The target is a plasmid stabilization system protein from Myxococcota: MRLRFHPLARIEYVEAIVYLEQRREGYGERFEAEVDAVLDRARHFPRSGAQVPGFPSQVDVRAFPLRVFRYTLMVGFEGDSAVVYAVAHQQRRPSYWKDRA

The starting design was an 83-residue minibinder: SILARLAAFGESLGSEKQRELYRELLKNLRAADSNEEKAQYIDKYVAYAQENRDKLDIDTELDDEVFEAFIKVLQRYADLLRQ

The predicted pose of the binder on its target:
């Protein structure tokens, strides 16, 4: 399964790393490691994420929360492809990213 | 790493000129000997990109929201490097 990031999700990912590294040295690396683990799980088990409603039936969009850091990865699945639409801090409005999908 | 995430974003730039300028930034960041030198390369790139926004957008598929978010992240990274 091929996995890519939406441009705004790539920016959010870098923003999160910078923010967390400013909070404490080494948190950026830990965040990256957790993102990698969550995305690996998402590629192997797409249905393990909570389904996000409001999308056409051709696109299965799922939420994958991180355990340690207060972020959720929003991933859309279509065929053999996956797109990360958001690296969303959990304090943000729940649907701010939905027009990306 | 931050550089790896920034390099991945560069593949989203539509304009050949934008991609060339961004690759030069990444090359300089990898070669720089100090965090202050890295931050100065970022500042120069940001200043040029903001001043020439209209010219760079002619050939790009990025919208204003993506561009502004990208610039802000680069500025925050330069701030981190200077801490």
């Amino acid at each position: 399964m091929r996995l890519r990031f939406h441009p705004l999700a790539r920016i959010e990912y870098v923003e999160a790393i910078v923010y967390l590294e400013q909070r404490r040295e080494g948190y950026g690396e830990r965040f990256e490691a957790e993102v990698d683990a969550v995305l690996d799980r998402a590629r192997h088990f797409p249905r393990s994420g909570a389904q996000v409603p409001g999308f056409p039936s051709q696109v299965d969009v799922r939420a994958f929360p991180l355990r340690v850091f207060r972020y959720t990865l929003m991933v859309g699945f279509e065929g053999d492809s996956a797109v990360v639409y958001a690296v969303a801090h959990q304090q943000r409005r729940p649907s701010y990213w939905k027009d990306r999908a | 790493s931050i550089l790896a995430r920034l390099a991945a974003f560069g593949e989203s730039l539509g304009s050949e000129k934008q991609r060339e300028l961004y690759r030069e930034l990444l090359k300089n960041l990898r070669a720089a000997d100090s965090n202050e030198e890295k931050a100065q390369y970022i500042d120069k790139y940001v200043a040029y990109a903001q001043e020439n926004r209209d010219k760079l957008d002619i050939d790009t598929e990025l919208d204003d929201e993506v561009f502004e978010a990208f610039i802000k992240v680069l500025q925050r990274y330069a701030d981190l490097l200077r801490q």

The site was a mostly helical surface of the target, with a nonpolar strip (P7, L8, I11, Y13, V14, I17 and V18) bordered by polar and charged residues (R10, E15, E21, Q22 and E32). The binder covered it with helices 1 and 4. All structures and binding effects here are model predictions rather than measurements, so experiments might show something different.

The first variant, V to Y at position 73 plus Y to I at position 77, was predicted to be a far weaker binder than the starting design. On helix 4, V73 had rested against the target's I11, V14 and E15, and Y77 against its V18. The variant could not be placed reliably on the target, and the damage could not be assigned to either substitution alone.

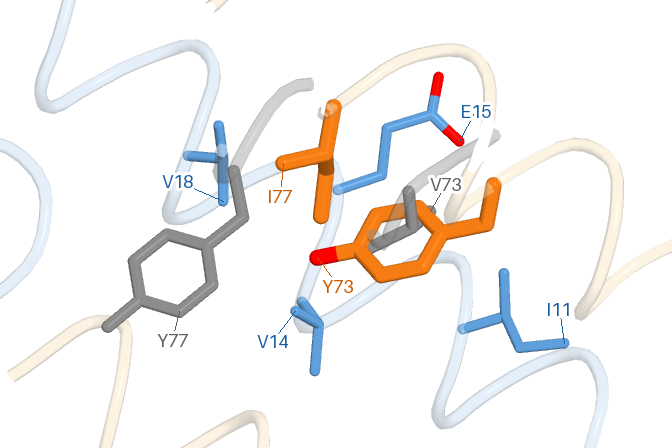
V to Y at position 73 and Y to I at position 77, with old side chains gray, new ones orange, and target I11, V14, E15 and V18 blue. The close-ups each come from a single predicted structure, whose polar contacts are dashed; the text counts only contacts that most of the models share.

Computed binding after Y to Q at position 77 alone was far worse than that of the starting design. The tyrosine ring had covered target V18, and with glutamine no dependable bound structure emerged. A flexible amide was probably a poor replacement for a broad ring over a nonpolar side chain.

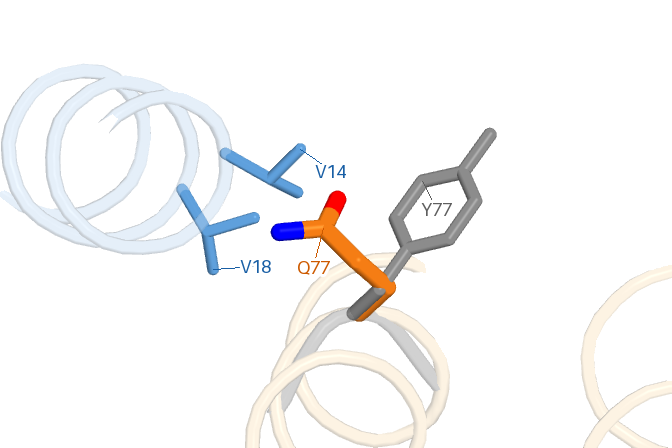
Y to Q at position 77, laid onto the earlier design's pose, with target V14 and V18.

With R to W at position 5, the binder was predicted to hold the target far more loosely. This helix 1 arginine had lain along target Y13, V14 and I17, whereas tryptophan left I17 and reached target F5 and R10. Binder L6 and S12 also lost their contacts with target V14 and P7, suggesting that the bulky ring disturbed how the helix sat.

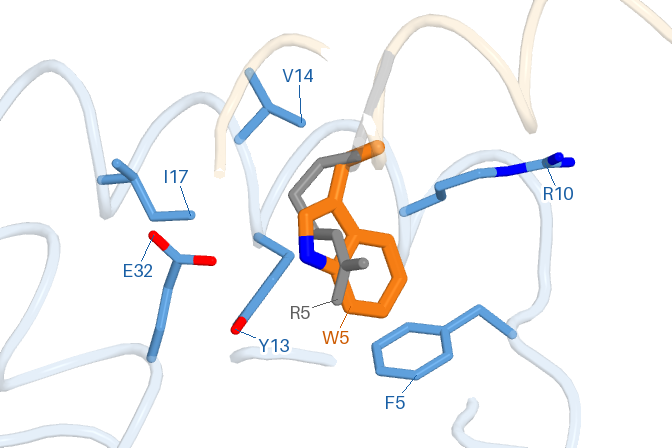
R to W at position 5, with target F5, R10, Y13, V14, I17 and E32.

For A to V at position 69, the model expected binding to fall. Both side chains met target I11 from helix 4, but the surroundings shifted. Among other changes, binder V66 gained contact with that isoleucine while V73 lost it, and binder A8 lost its backbone hydrogen bond to target R10. The branched valine may have been too large for a close fit.

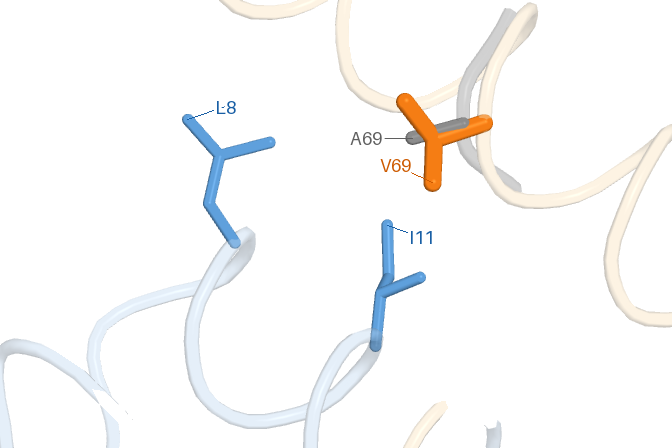
A to V at position 69, with target L8 and I11.

The variant combining L to V at position 6 with V to R at position 73 was a far weaker predicted binder than the starting design. Both original residues had touched target V14, and no trustworthy complex was obtained without them. Position 73 may have had little room for a larger side chain, although neither arginine nor tyrosine was tested there alone.

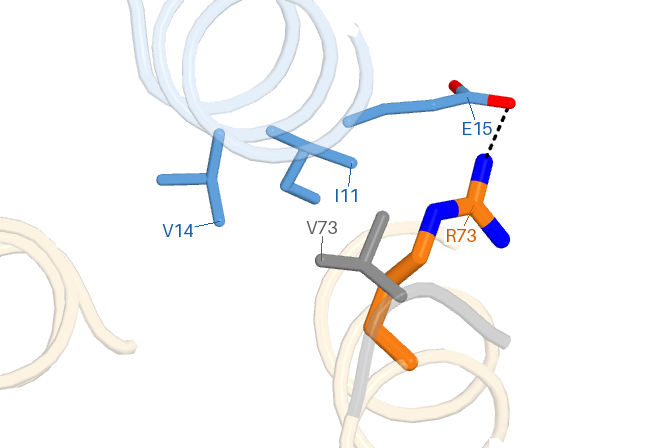
V to R at position 73, with target I11, V14 and E15.

Modelled binding after A to E at position 8 was better than that of the starting design. Alanine, on helix 1, had offered target R10 only a backbone hydrogen bond. Glutamate lay against that arginine and formed a salt bridge with it, a pairing of opposite charges that plausibly explained the gain. This became the best design so far.

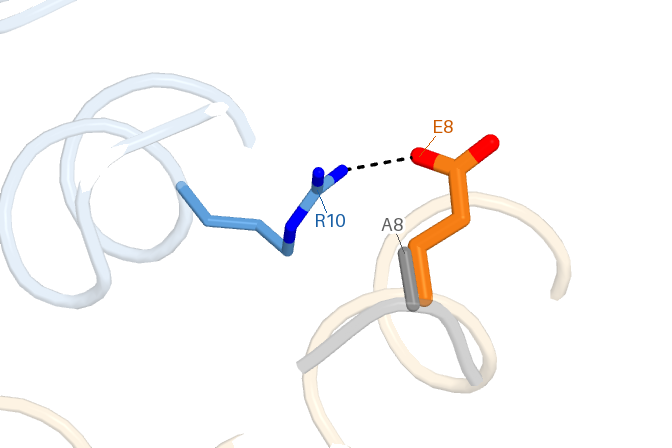
A to E at position 8, with target R10.

Once Y to L at position 77 was added to that design, it was expected to bind more loosely. Leucine still touched target V18, while contacts around target I11 rearranged and binder I2 moved from target V18 to V14. Together with the glutamine result, this suggested that nonpolar character was not enough here and that tyrosine's size or flat shape mattered.

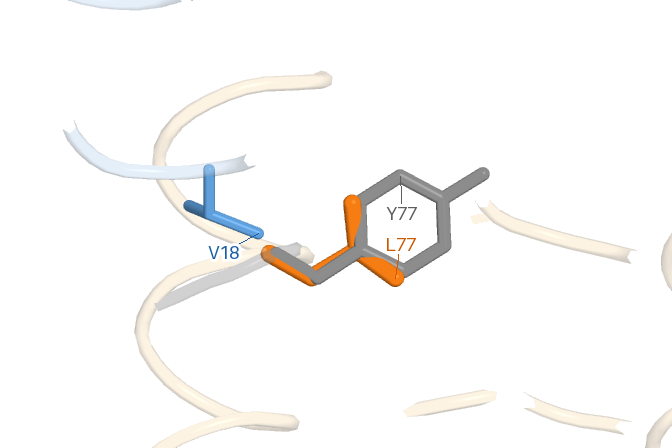
Y to L at position 77, with target V18.

For R to S at position 5, predicted binding fell. In the best design so far, R5 lay against target Y13 and I17 and formed a salt bridge with target E32. Serine kept the Y13 contact and hydrogen bonded to target R10, but reached neither I17 nor E32, so it was probably too short.

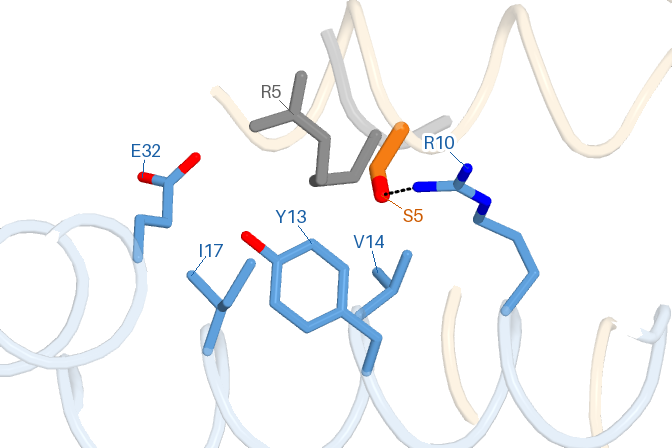
R to S at position 5, with target R10, Y13, V14, I17 and E32.

The variant with F to T at position 70 was computed to be a stronger binder than the best design so far, and was carried forward. Both residues only grazed target I11, so direct contact did not explain the gain. Elsewhere, binder L62 gained target L8, R76 gained a backbone hydrogen bond with target Q22, and L80 left target V18. Helix 4 may have settled differently without the ring.

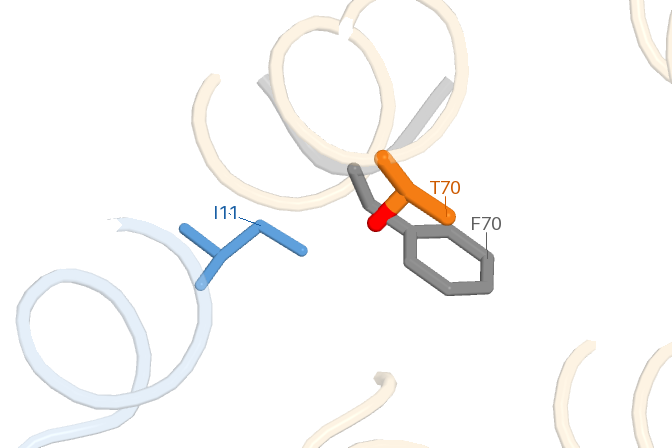
F to T at position 70, with target I11.

Predicted binding after R to K at position 76 was on par with that of the best design so far, which stayed unchanged. Lysine preserved the positive charge on helix 4, the salt bridge with target E15 and the backbone hydrogen bond with target Q22.

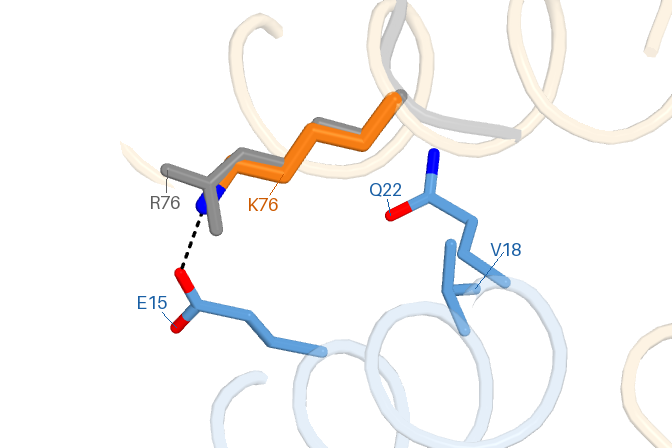
R to K at position 76, with target E15, V18 and Q22.

With E to Q at position 8, the binder held the target more loosely in the model. Glutamine is about the size of glutamate but uncharged, and it merely brushed target R10, with no salt bridge. That supported charge as the reason glutamate had helped.

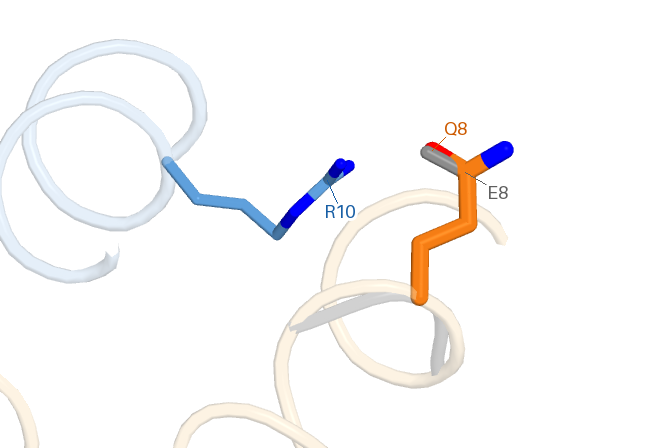
E to Q at position 8, with target R10.

For F to M at position 9 together with R to K at position 76, the model expected binding to rise, and both substitutions were kept. On helix 1, phenylalanine had touched target R10 and I11, whereas methionine lay on I11 and V14, perhaps because its flexible chain followed the nonpolar strip better. Lysine retained arginine's contacts, while some nearby packing shifted, including binder L80 returning to target V18. Since lysine alone had been neutral, methionine was the likelier contributor, though it was never tested separately.

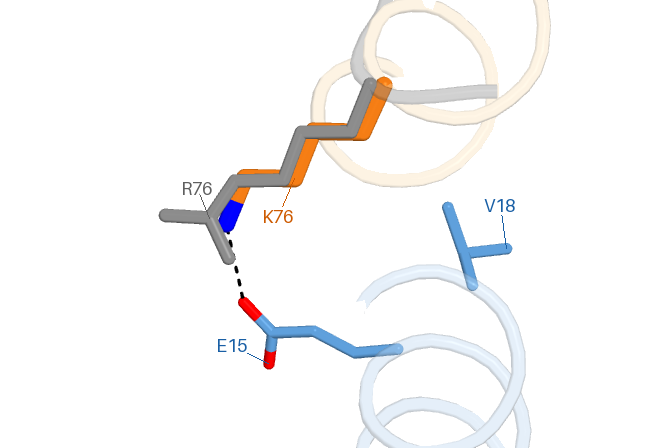
R to K at position 76, with target E15 and V18.

The variant with L to H at position 80 was about level with the best design so far in predicted binding, and was not kept. Near the end of helix 4, leucine had touched target V18, E21 and Q22. Histidine retained the polar pair and gave up V18 at no evident net cost.

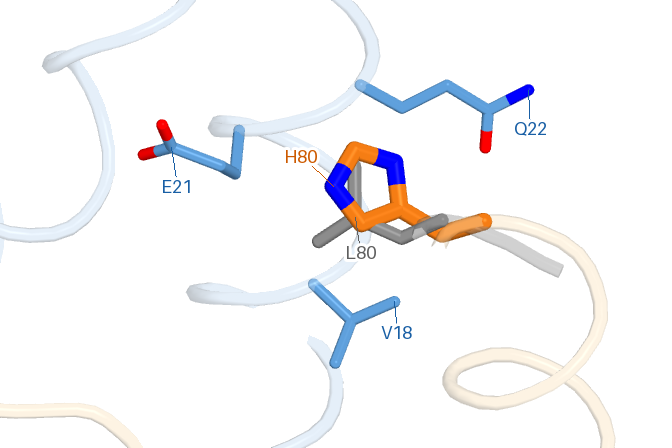
L to H at position 80, with target V18, E21 and Q22.

Computed binding after Q to K at position 40 also matched that of the best design so far, so glutamine stayed. This position was on helix 3, where neither side chain made steady contact with the target, and the added charge presumably had no partner there.

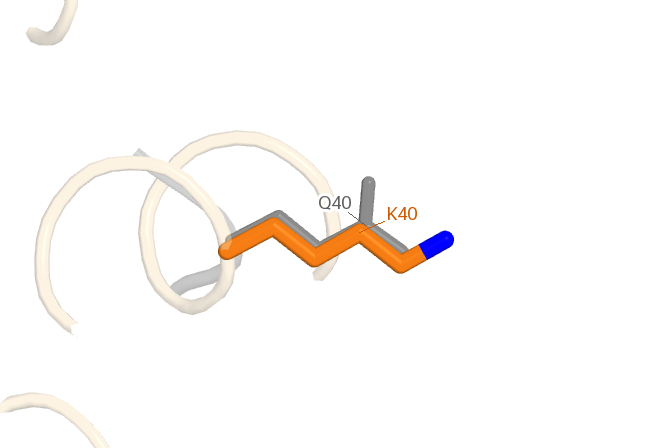
Q to K at position 40, with no target residue close enough to draw.

With Q to R at position 83, the binder was predicted to bind much as before, and the substitution was left out. The terminal glutamine had skimmed target Q22, while arginine hydrogen bonded to the backbone of target E21. A bond from a mobile chain end, competing with water, may have been worth little.

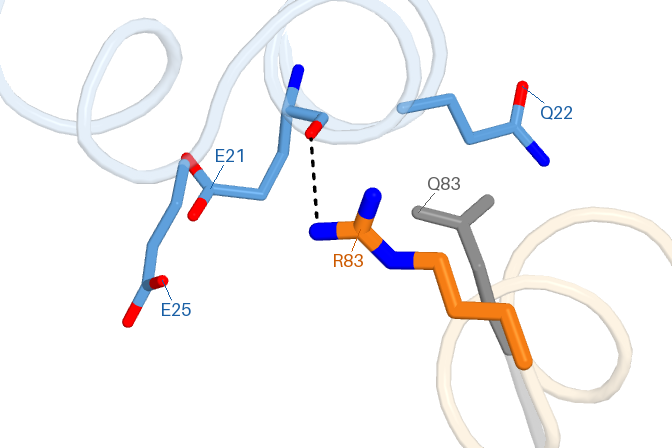
Q to R at position 83, with target E21, Q22 and E25.

For S to T at position 12 plus K to N at position 76, the model expected binding to hold, and neither was carried forward. On helix 1, threonine kept serine's contact with target P7 and added R10. Asparagine kept the backbone hydrogen bond with target Q22 but lost the salt bridge to E15. Either that bridge contributed little or other changes offset its loss.

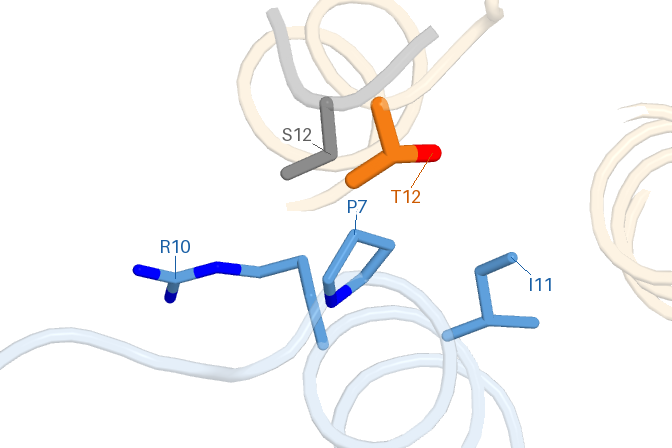
S to T at position 12, with target P7, R10 and I11.

The variant with R to Q at position 5 and K to L at position 76 was essentially no different in modelled binding, so the best design so far stood. Glutamine touched target Y13, V14 and I17 and replaced the salt bridge to E32 with a hydrogen bond, apparently doing much of arginine's job. Leucine traded lysine's polar contacts for packing against target V18 and Y19.

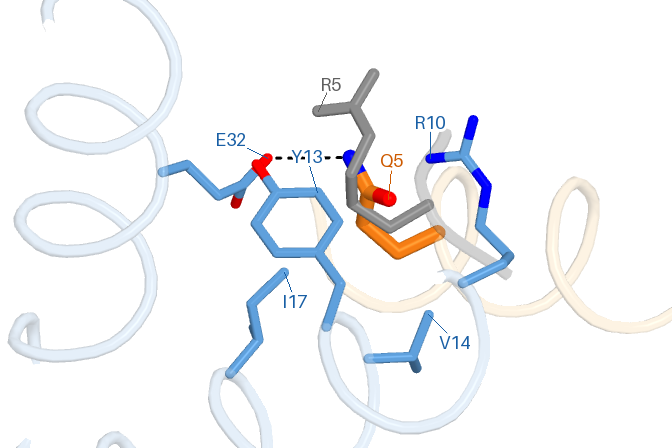
R to Q at position 5, with target R10, Y13, V14, I17 and E32.

Predicted binding after L to K at position 80 was worse than that of the best design so far. Lysine kept target E21 and Q22 and lost V18, but histidine had done the same without penalty. The difference may have come from lysine's charge beside the nonpolar strip, or from binder S1 and I2 losing their contacts with target E32 and I17.

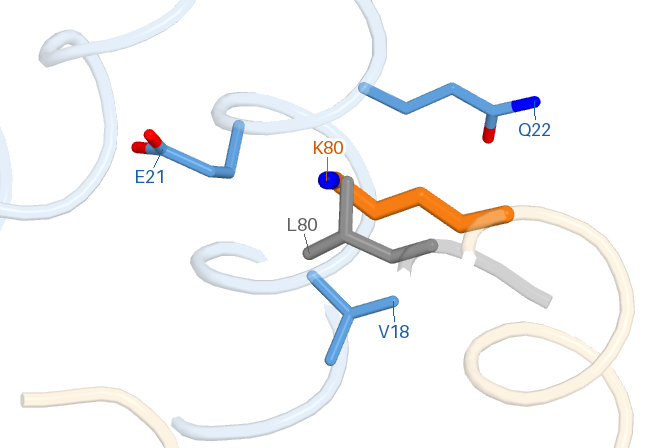
L to K at position 80, with target V18, E21 and Q22.

With V to F at position 66 and L to F at position 80, the binder was expected to bind more loosely. Position 66, on helix 4, exchanged target L8 for P7 while keeping I11, and F80 retained leucine's partners. Binder K76 also lost its backbone hydrogen bond with target Q22. The extra bulk may have displaced the helix, but neither ring could be singled out.

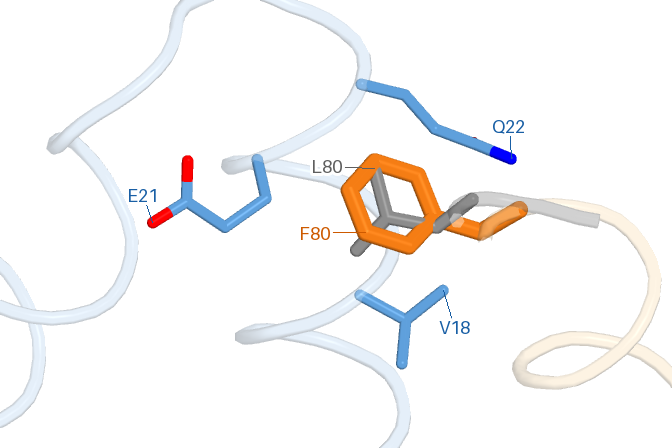
L to F at position 80, with target V18, E21 and Q22.

The best design overall carried A to E at position 8, F to M at position 9, F to T at position 70 and R to K at position 76, and was predicted to bind far better than the start: SILARLAEMGESLGSEKQRELYRELLKNLRAADSNEEKAQYIDKYVAYAQENRDKLDIDTELDDEVFEATIKVLQKYADLLRQ

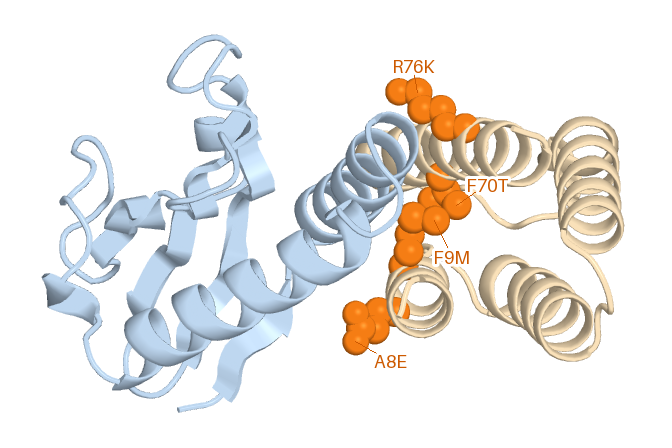
The final complex, with the target pale blue, the binder pale orange, and side chains that differ from the start as orange spheres.

Taken together, the predictions favored close nonpolar packing along the target's strip, with matched polar groups at its edge. On binder helix 1, that meant a negative charge at position 8 for target R10, probably methionine at position 9 for target I11 and V14, and a long, slender polar side chain at position 5 spanning target Y13, I17 and E32.

On helix 4, they favored small residues at positions 66, 69 and 73 against target L8, I11 and V14, threonine over phenylalanine at position 70, tyrosine at position 77 over target V18, and leucine or histidine at position 80. Positions 40, 76 and 83 appeared tolerant. The changes to avoid, by these predictions, were adding bulk at the center of the interface, using a tiny or very bulky residue at position 5, neutralizing position 8, removing the ring at position 77 and putting lysine at position 80.